Q: What surface of the target does this binder cover?

A: The target is an SRPBCC domain-containing protein from Arthrobacter. The binder, a nanobody, covers one face of its C-terminal helix and the neighbouring strands and loops, a surface mixing aromatic and acidic side chains. All structures and outcomes here are computed predictions, not measurements.

Q: I have the target sequence as: MTDRIHLSGRARCSPQVLWHTLVDNRAAWWPDMDFAPHPGAPLQERWMEDGVEHISRGTVLAVAPEKLLSFRWTAPDWEAHTVVSFELIPADDDGGGSGGATDVAVTESGFSGLKSGPELSEAHREGWAFHLANLIEQAEK

And the starting nanobody as: EVQLVESGGGLVQTGDSLRLSCAASGSSSSSKEVAWFRQAPGKQRELVARVKGTNDTFYADFAKVRFTISRDTAKQTVYLQMSSLRPEDTAVYYCAVGDGILAYWGQGTQVTVSS

Folding the sequences together gives this model.
Amino acid sequence: MTDRIHLSGRARCSPQVLWHTLVDNRAAWWPDMDFAPHPGAPLQERWMEDGVEHISRGTVLAVAPEKLLSFRWTAPDWEAHTVVSFELIPADDDGGGSGGATDVAVTESGFSGLKSGPELSEAHREGWAFHLANLIEQAEK
Amino acid sequence: EVQLVESGGGLVQTGDSLRLSCAASGSSSSSKEVAWFRQAPGKQRELVARVKGTNDTFYADFAKVRFTISRDTAKQTVYLQMSSLRPEDTAVYYCAVGDGILAYWGQGTQVTVSS
């Protein structure tokens, strides 16, 4: 059973631009997610599918501007929380000359506390692949 | 829940064009983001292009000049028009739709570009 998801990518922008996109312009890449970017803030992801409401709830854990955002969350049929972290790391310029690059990694852990952990881990990995690409695209606009 | 079916892949020669189709069924809407990704052997899946709505588009650098994404919301179909194909474009092409944290992926369609 894999307890951890780890995906990474590189955005051709500064850490400041990527951070703004991650937390301040979140609706552009993850429109169903809502939270204020400070520790202790409540977090909610909500969407409707065929009239059925899907809700995840959690708490923002850490906010280090331009470096780290982490939160924990759960859903109604989960037995535990998982923890998600986004980490931003300045990267070497790749020769494009457009103001630097930033590596971003998303991790999620805690699936071993869930009965459906392996299935959820696989589903969330595919979701993070989609959302991470969206985050990078929006940051590079 | 959304089901996605890609079609239009195949074996072509350098310089050829192909149009890929991604047909969606189930609870699809034009407000959801639909994207094409590709995965070459031994490489990570990478974004090719995406569309939100009918005209909010994005392209990876390698695709900006040669590929066009478009959406026909009446048919619930998203297209990727690929032109001036190169051997480096050889990959399995996937379409995907985001739905909350989850994403739904098609089975993929193989594109092979010979020199």
């Amino acid at each position: 059973m894999t307890d951890r998801i780890h995906l990474s990518g590189r955005a051709r922008c500064s850490p400041q631009v990527l951070w703004h996109t991650l937390v301040d312009n979140r609706a552009a890449w993850w429109p169903d997610m809502d939270f204020a970017p400070h520790p202790g803030a409540p977090l909610q992801e909500r969407w409707m599918e065929d009239g059925v409401e899907h809700i995840s709830r959690g708490t923002v854990l850490a906010v280090a501007p331009e470096k780290l955002l982490s939160f924990r969350w759960t859903a109604p049929d989960w037995e535990a929380h998982t923890v998600v972290s986004f980490e931003l790391i300045p990267a070497d310029d790749d020769g494009g000359g457009s103001g630097g690059a930033t590596d971003v990694a998303v991790t999620e852990s805690g699936f071993s506390g869930l009965k459906s952990g392996p299935e959820l881990s696989e589903a969330h990995r595919e979701g993070w692949a989609f959302h991470l690409a969206n985050l990078i695209e929006q940051a590079e606009k | 829940e959304v089901q996605l079916v890609e079609s239009g892949g195949g074996l072509v020669q350098t310089g050829d064009s192909l149009r890929l189709s991604c047909a969606a069924s189930g609870s699809s809407s034009s407000s959801k983001e639909v994207a094409w990704f590709r995965q070459a052997p031994g490489k990570q899946r990478e974004l090719v292009a995406r569309v939100k709505g009918t005209n909010d588009t994005f392209y990876a650098d390698f695709a900006k000049v040669r590929f066009t994404i478009s959406r026909d919301t009446a048919k619930q179909t998203v297209y990727l028009q690929m032109s001036s194909l190169r051997p480096e474009d050889t990959a399995v092409y996937y379409c995907a739709v985001g739905d909350g944290i989850l994403a739904y992926w098609g089975q993929g369609t193989q594109v092979t570009v010979s020199s």

How do they meet?

A: Numbering runs sequentially along each chain, without an antibody scheme. In the binder's CDR3, Ile101 nestles among target Trp30, Trp73, His124 and Trp128, while the Gly100 backbone hydrogen-bonds to target Asp32 and His131. Binder Glu33, Phe37, Ala96, Ala103 and Trp105 surround target Phe130. Each round makes substitutions in the best binder so far, the template, and is compared with it.

Q: Does the Glu33→Ile variant still hold onto the target as well as before?

A: Yes, and far better in the prediction, so it becomes the template. In CDR1, glutamate touches target Phe130 and hydrogen-bonds to Asn134. Isoleucine gives up that bond but rests against target Trp29, Pro31 and Phe130, a nonpolar patch that probably suits it better.

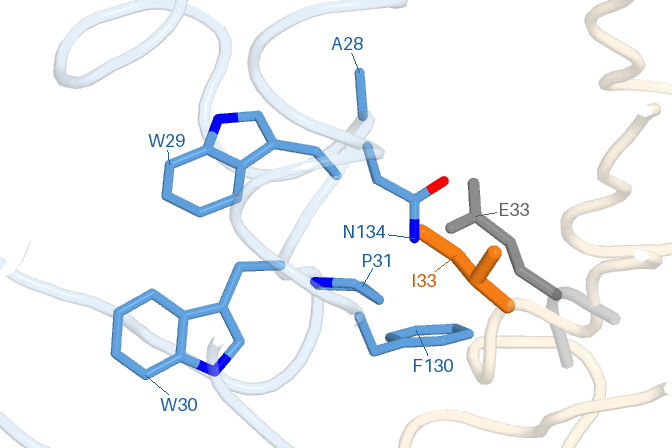
Glu33→Ile, with the old side chain gray, the new one orange, and target residues including Trp29, Pro31 and Phe130 blue. Throughout, dashed lines are the polar contacts of just the one model drawn; the text goes by what most predictions agree on, which may be fewer bonds.

Q: Is Gly98→Leu expected to keep, gain or lose binding?

A: It is expected to lose heavily. This CDR3 glycine only grazes target Phe130. The variant has no reliable pose, so contacts cannot explain the loss.

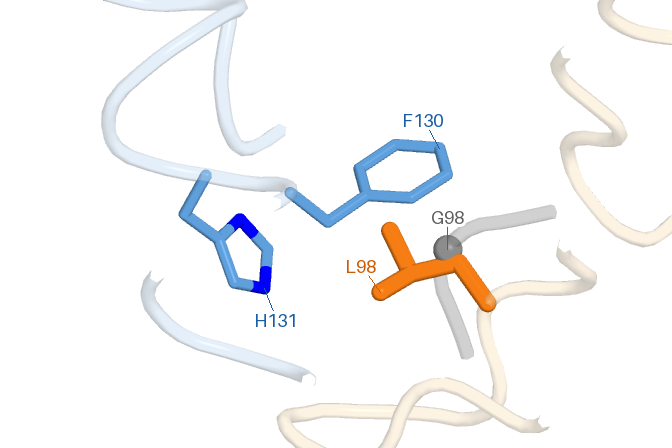
Gly98→Leu beside target Phe130 and His131.

Q: Is Asp99→Gln + Gly100→Ser a gain, a loss or neutral?

A: Neutral, as modelled, and the template stays. Glutamine removes a negative charge near target Asp32 and Glu49, while serine keeps glycine's backbone bonds and touches target Glu45 and Trp47. Opposing effects could be cancelling.

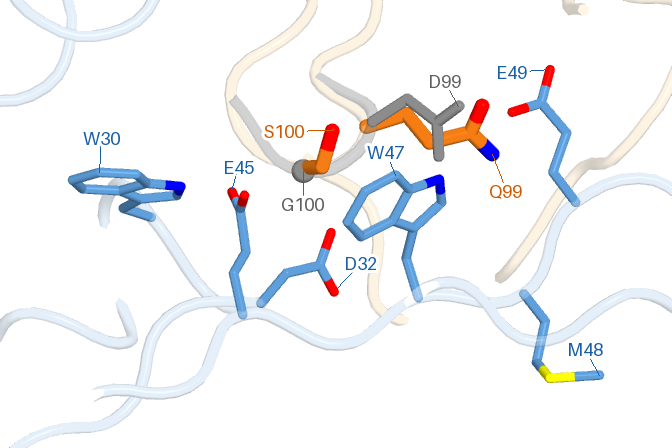
Asp99→Gln + Gly100→Ser with target Asp32, Glu45, Trp47 and Glu49.

Q: Does Ser31→Phe + Gly100→Val hold on as well as the template?

A: No, its predicted hold is far weaker. In the template, CDR1's Ser31 merely brushes target Pro31 and Asp32, and Gly100 bonds through its backbone. The variant cannot be placed confidently, and neither substitution can be blamed separately.

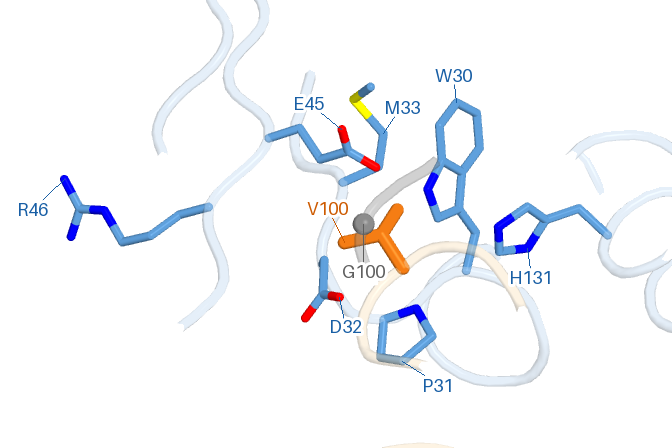
Gly100→Val laid onto the template's pose, near target Asp32, Glu45 and His131.

Q: Should Lys52→Thr + Gly100→Leu keep, gain or lose binding?

A: A large loss is predicted. CDR2's Lys52 hydrogen-bonds to the target's Ala27 backbone and touches Pro31, whereas threonine scarcely reaches target Ala28. Leu100 adds contacts with target Asp32, Glu45 and Trp47, but hydrogen bonds vanish elsewhere, so the binder may be shifting.

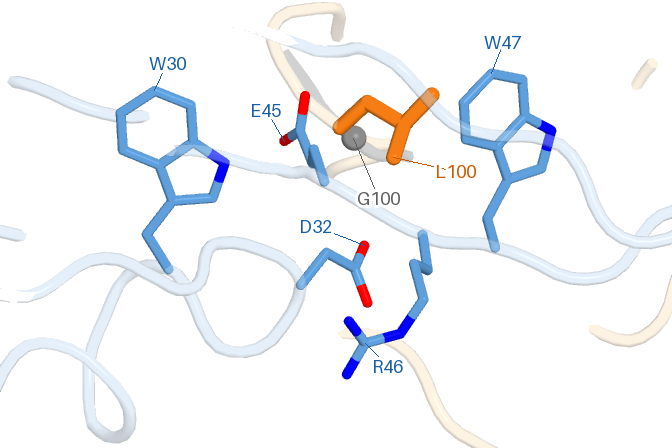
Gly100→Leu among target Trp30, Asp32, Glu45 and Trp47.

Q: How would you label Gly100→Ser alone?

A: A predicted loss. Serine again keeps the backbone bonds and meets target Glu45 and Trp47, while binder Lys32 loses its bond to the target's Met48 backbone. Glycine's small size or flexibility may matter here, and Gln99 apparently offsets serine's cost in the earlier pair.

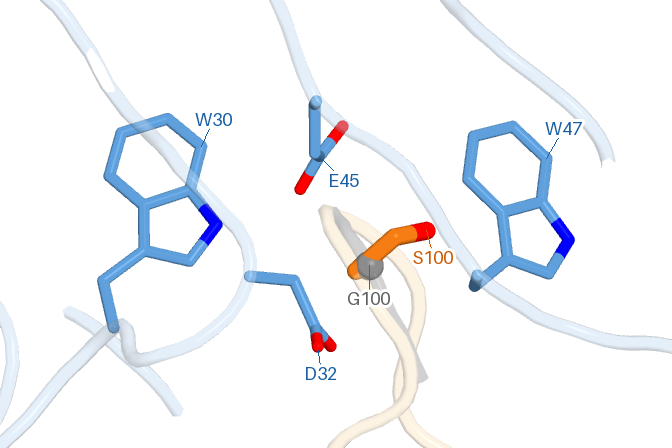
Gly100→Ser with target Trp30, Asp32, Glu45 and Trp47.

Q: Does Lys52→Ile hold the target as well as before?

A: No, it is computed to hold far less well. Isoleucine cannot make lysine's hydrogen bond to the target's Ala27 backbone, but without a dependable pose the cause remains uncertain.

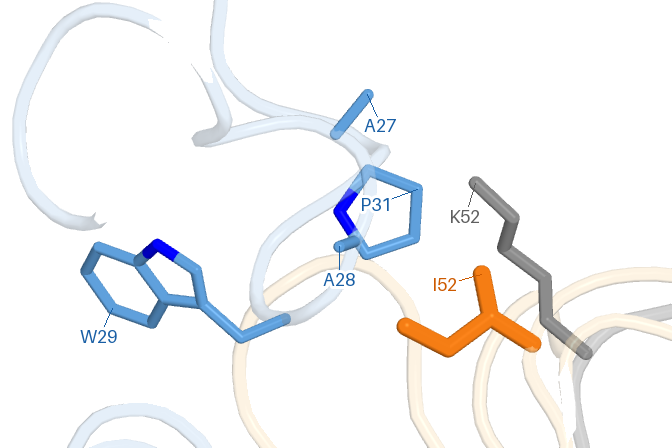
Lys52→Ile laid onto the template's pose, near target Ala27, Ala28 and Pro31.

Q: What is expected of Gly100→Tyr + Ile101→Leu?

A: It is expected to lose much binding. Both residues are central, with Gly100 bonding to target Asp32 and His131 and Ile101 occupying the aromatic pocket. No trustworthy pose emerges to show what their replacements do.

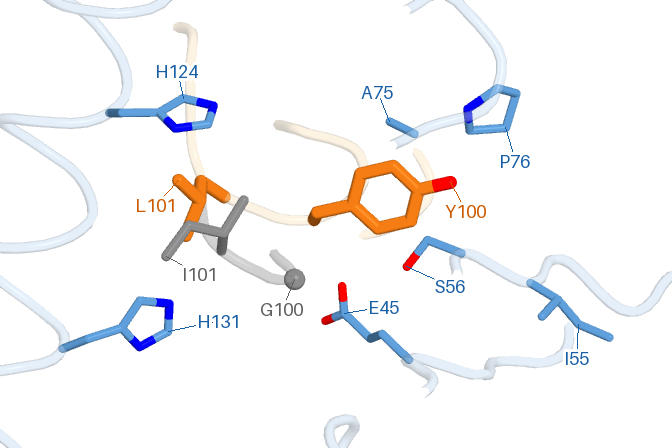
Gly100→Tyr + Ile101→Leu with target Glu45, His124 and His131.

Q: Gain, loss or neutral for Lys32→Ala + Gly100→Ser?

A: A large predicted loss. Alanine drops lysine's bond to the target's Met48 backbone and finds no lasting contact, while serine touches target Trp47. Serine alone costs less, suggesting that this CDR1 lysine contributes.

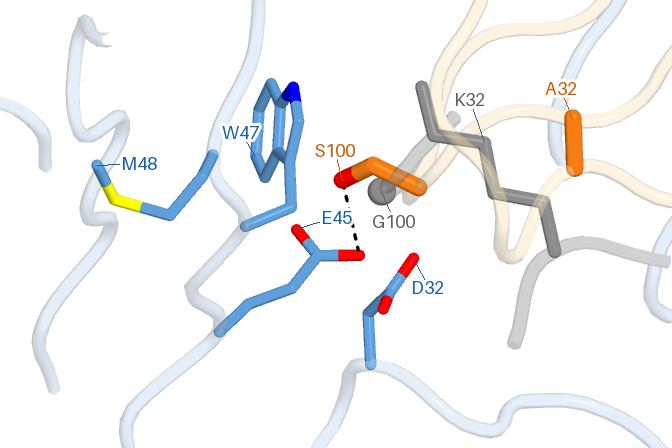
Lys32→Ala + Gly100→Ser near target Asp32, Trp47 and Met48.

Q: Does Ile101→Val + Leu102→Val still hold on as well?

A: Yes, and better in the model, making it the new template. Val101 keeps isoleucine's aromatic neighbours, and Val102, like leucine, touches target Ala123. Binder Arg45 gains a salt bridge to target Glu126, but the unchanged local contacts do not explain the improvement.

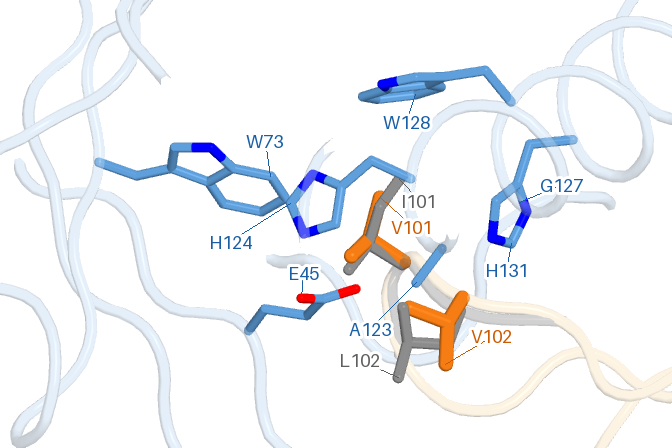
Ile101→Val + Leu102→Val with target Trp73, Ala123, His124 and Trp128.

Q: Is Lys52→Ile + Asp99→Gln likely to keep, gain or lose binding?

A: It is predicted to gain, and both substitutions carry forward. Ile52 trades lysine's hydrogen bond for contact with target Ala28. Gln99 removes the like charge near target Glu49, lies against Trp47 and bonds to the Met48 backbone. Binder Lys32 switches to a salt bridge with target Asp32. Reduced repulsion plausibly helps, but the template has changed since Ile52 alone fared badly, so credit stays with the pair.

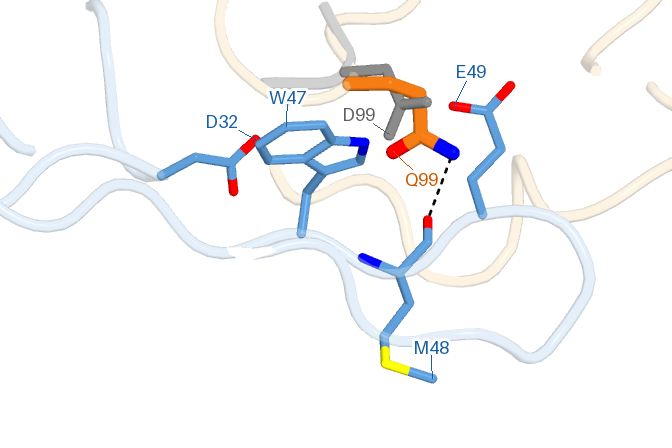
Asp99→Gln beside target Asp32, Trp47, Met48 and Glu49.

Q: Which label fits Ser31→Arg + Gly100→Ser?

A: Loss, and a large one as computed. Arg31 bonds to the target's Pro31 backbone, where serine has no steady partner. Ser100 bonds to target Glu45 but loses glycine's bond to target Asp32, and binder Lys32 loses its salt bridge.

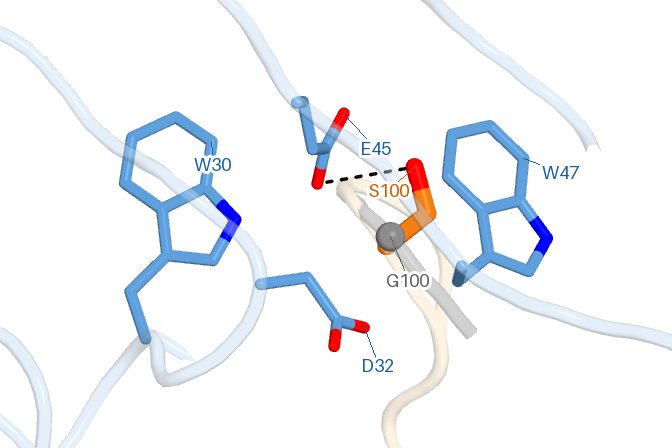
Gly100→Ser amid target Trp30, Asp32, Glu45 and Trp47.

Q: Does Val102→Tyr + Tyr104→Arg hold on as well as the template?

A: No, far less well by prediction. In the template's CDR3, Val102 touches target Ala123, and Tyr104 both contacts and hydrogen-bonds to target Glu49. The variant's placement is too uncertain to say which change matters.

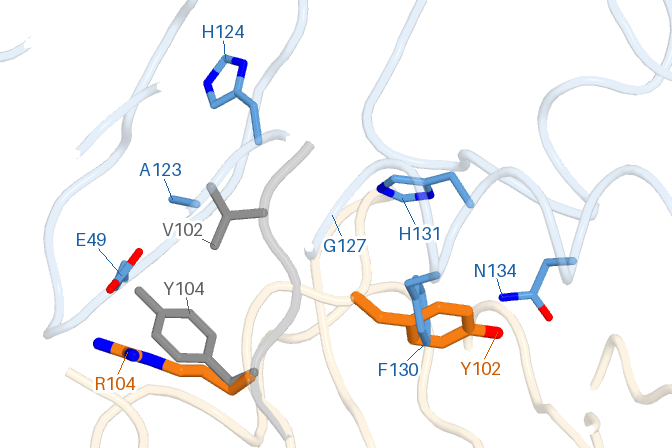
Val102→Tyr + Tyr104→Arg laid onto the template's pose, near target Glu49 and Ala123.

Q: Would Lys32→Trp + Gly98→Tyr keep, gain or lose binding?

A: It is predicted to lose heavily. Lys32's salt bridge to target Asp32 is forfeited, and a ring replaces a glycine that skims target Asp32 and Phe130. Crowding is possible, though no reliable pose shows it.

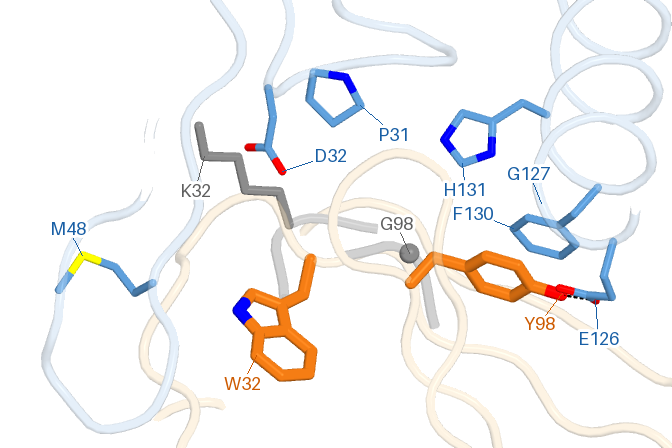
Lys32→Trp + Gly98→Tyr with target Pro31, Asp32 and Phe130.

Q: On the current template, is Gly98→Leu a gain, a loss or neutral?

A: A modelled loss. Leucine now settles against target Gly127, Phe130 and His131, well beyond glycine's reach. However, binder Ile33, Phe37 and Leu47 lose contact with target Phe130, Ala133 and Glu137 respectively, which may outweigh that.

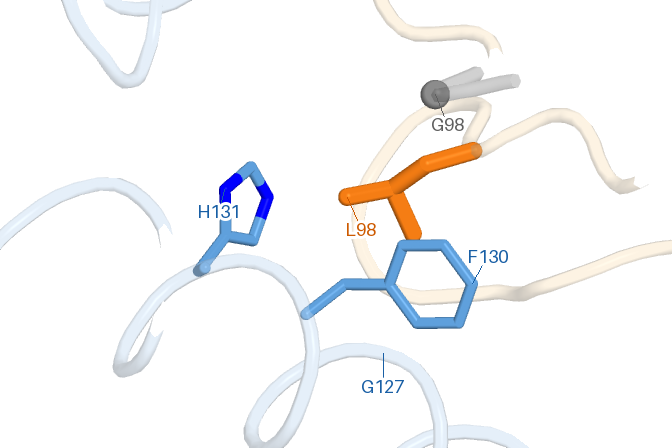
Gly98→Leu beside target Gly127, Phe130 and His131.

Q: Does Lys32→Ala + Gly100→Ser hold on as well as this template?

A: No, its predicted hold is again far weaker. Alanine gives up lysine's contacts with target Pro31 and Asp32. Serine touches target Trp47 but lacks glycine's backbone bond to target Asp32.

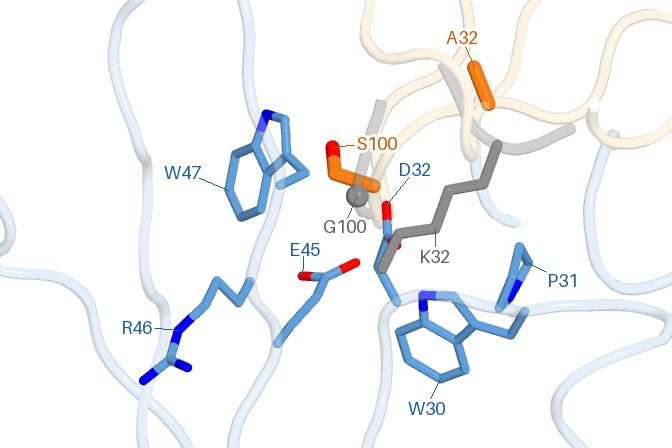
Lys32→Ala + Gly100→Ser near target Pro31, Asp32 and Trp47.

Q: Is Gly98→Leu + Ala103→Leu expected to keep, gain or lose binding?

A: It is expected to gain, and becomes the template. Leu98 again meets target Gly127, Phe130 and His131, while Leu103 keeps alanine's contact with target Phe130 and adds Glu126. Binder Leu47 and Arg50 also close around that phenylalanine. Since Leu98 alone loses on the same template, Leu103 makes the difference, perhaps by completing the packing along the helix. Its effect without Leu98 is unknown.

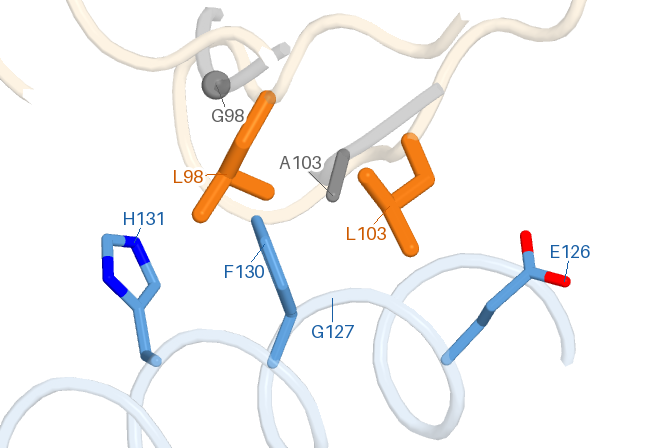
Gly98→Leu + Ala103→Leu with target Glu126, Gly127, Phe130 and His131.

Q: Which design is best overall?

A: That one, combining Glu33→Ile + Lys52→Ile + Gly98→Leu + Asp99→Gln + Ile101→Val + Leu102→Val + Ala103→Leu. It has a confidently modelled interface and is predicted to bind far better than the start.

Its sequence is: EVQLVESGGGLVQTGDSLRLSCAASGSSSSSKIVAWFRQAPGKQRELVARVIGTNDTFYADFAKVRFTISRDTAKQTVYLQMSSLRPEDTAVYYCAVLQGVVLYWGQGTQVTVSS

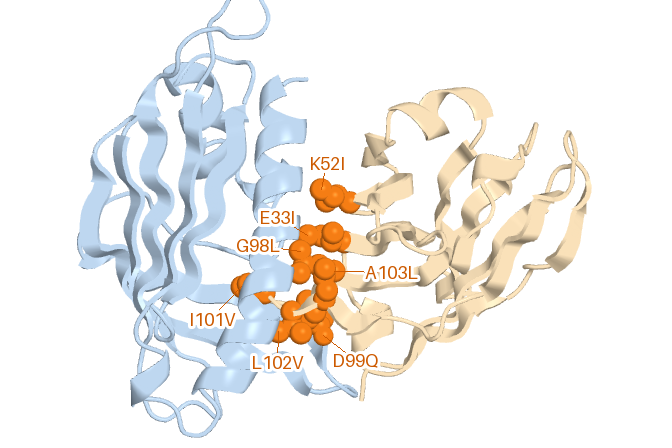
The final complex, with the target pale blue, the binder pale orange, and side chains that differ from the start as orange spheres.

Q: What does this target want from a binder?

A: The predictions favor nonpolar side chains around target Phe130, supplied by binder Ile33, Phe37, Leu47 and the paired Leu98 and Leu103. They also favor compact valines at binder positions 101 and 102, facing the aromatic pocket and target Ala123. Near the target's acidic Asp32 and Glu49, they favor lysine at binder position 32 and, alongside Ile52, uncharged glutamine at 99. Binder Arg50, Asp56 and Trp105 add polar links to target Glu137, Lys141 and Glu126 respectively.

Binder position 100 is best left as glycine, since no variant replacing it improves on its template. The predictions also disfavor removing Lys32 or adding Leu98 or Ile52 alone, and every pair that introduces an aromatic side chain fares far worse. A substitution that loses alone can still belong to a favored combination.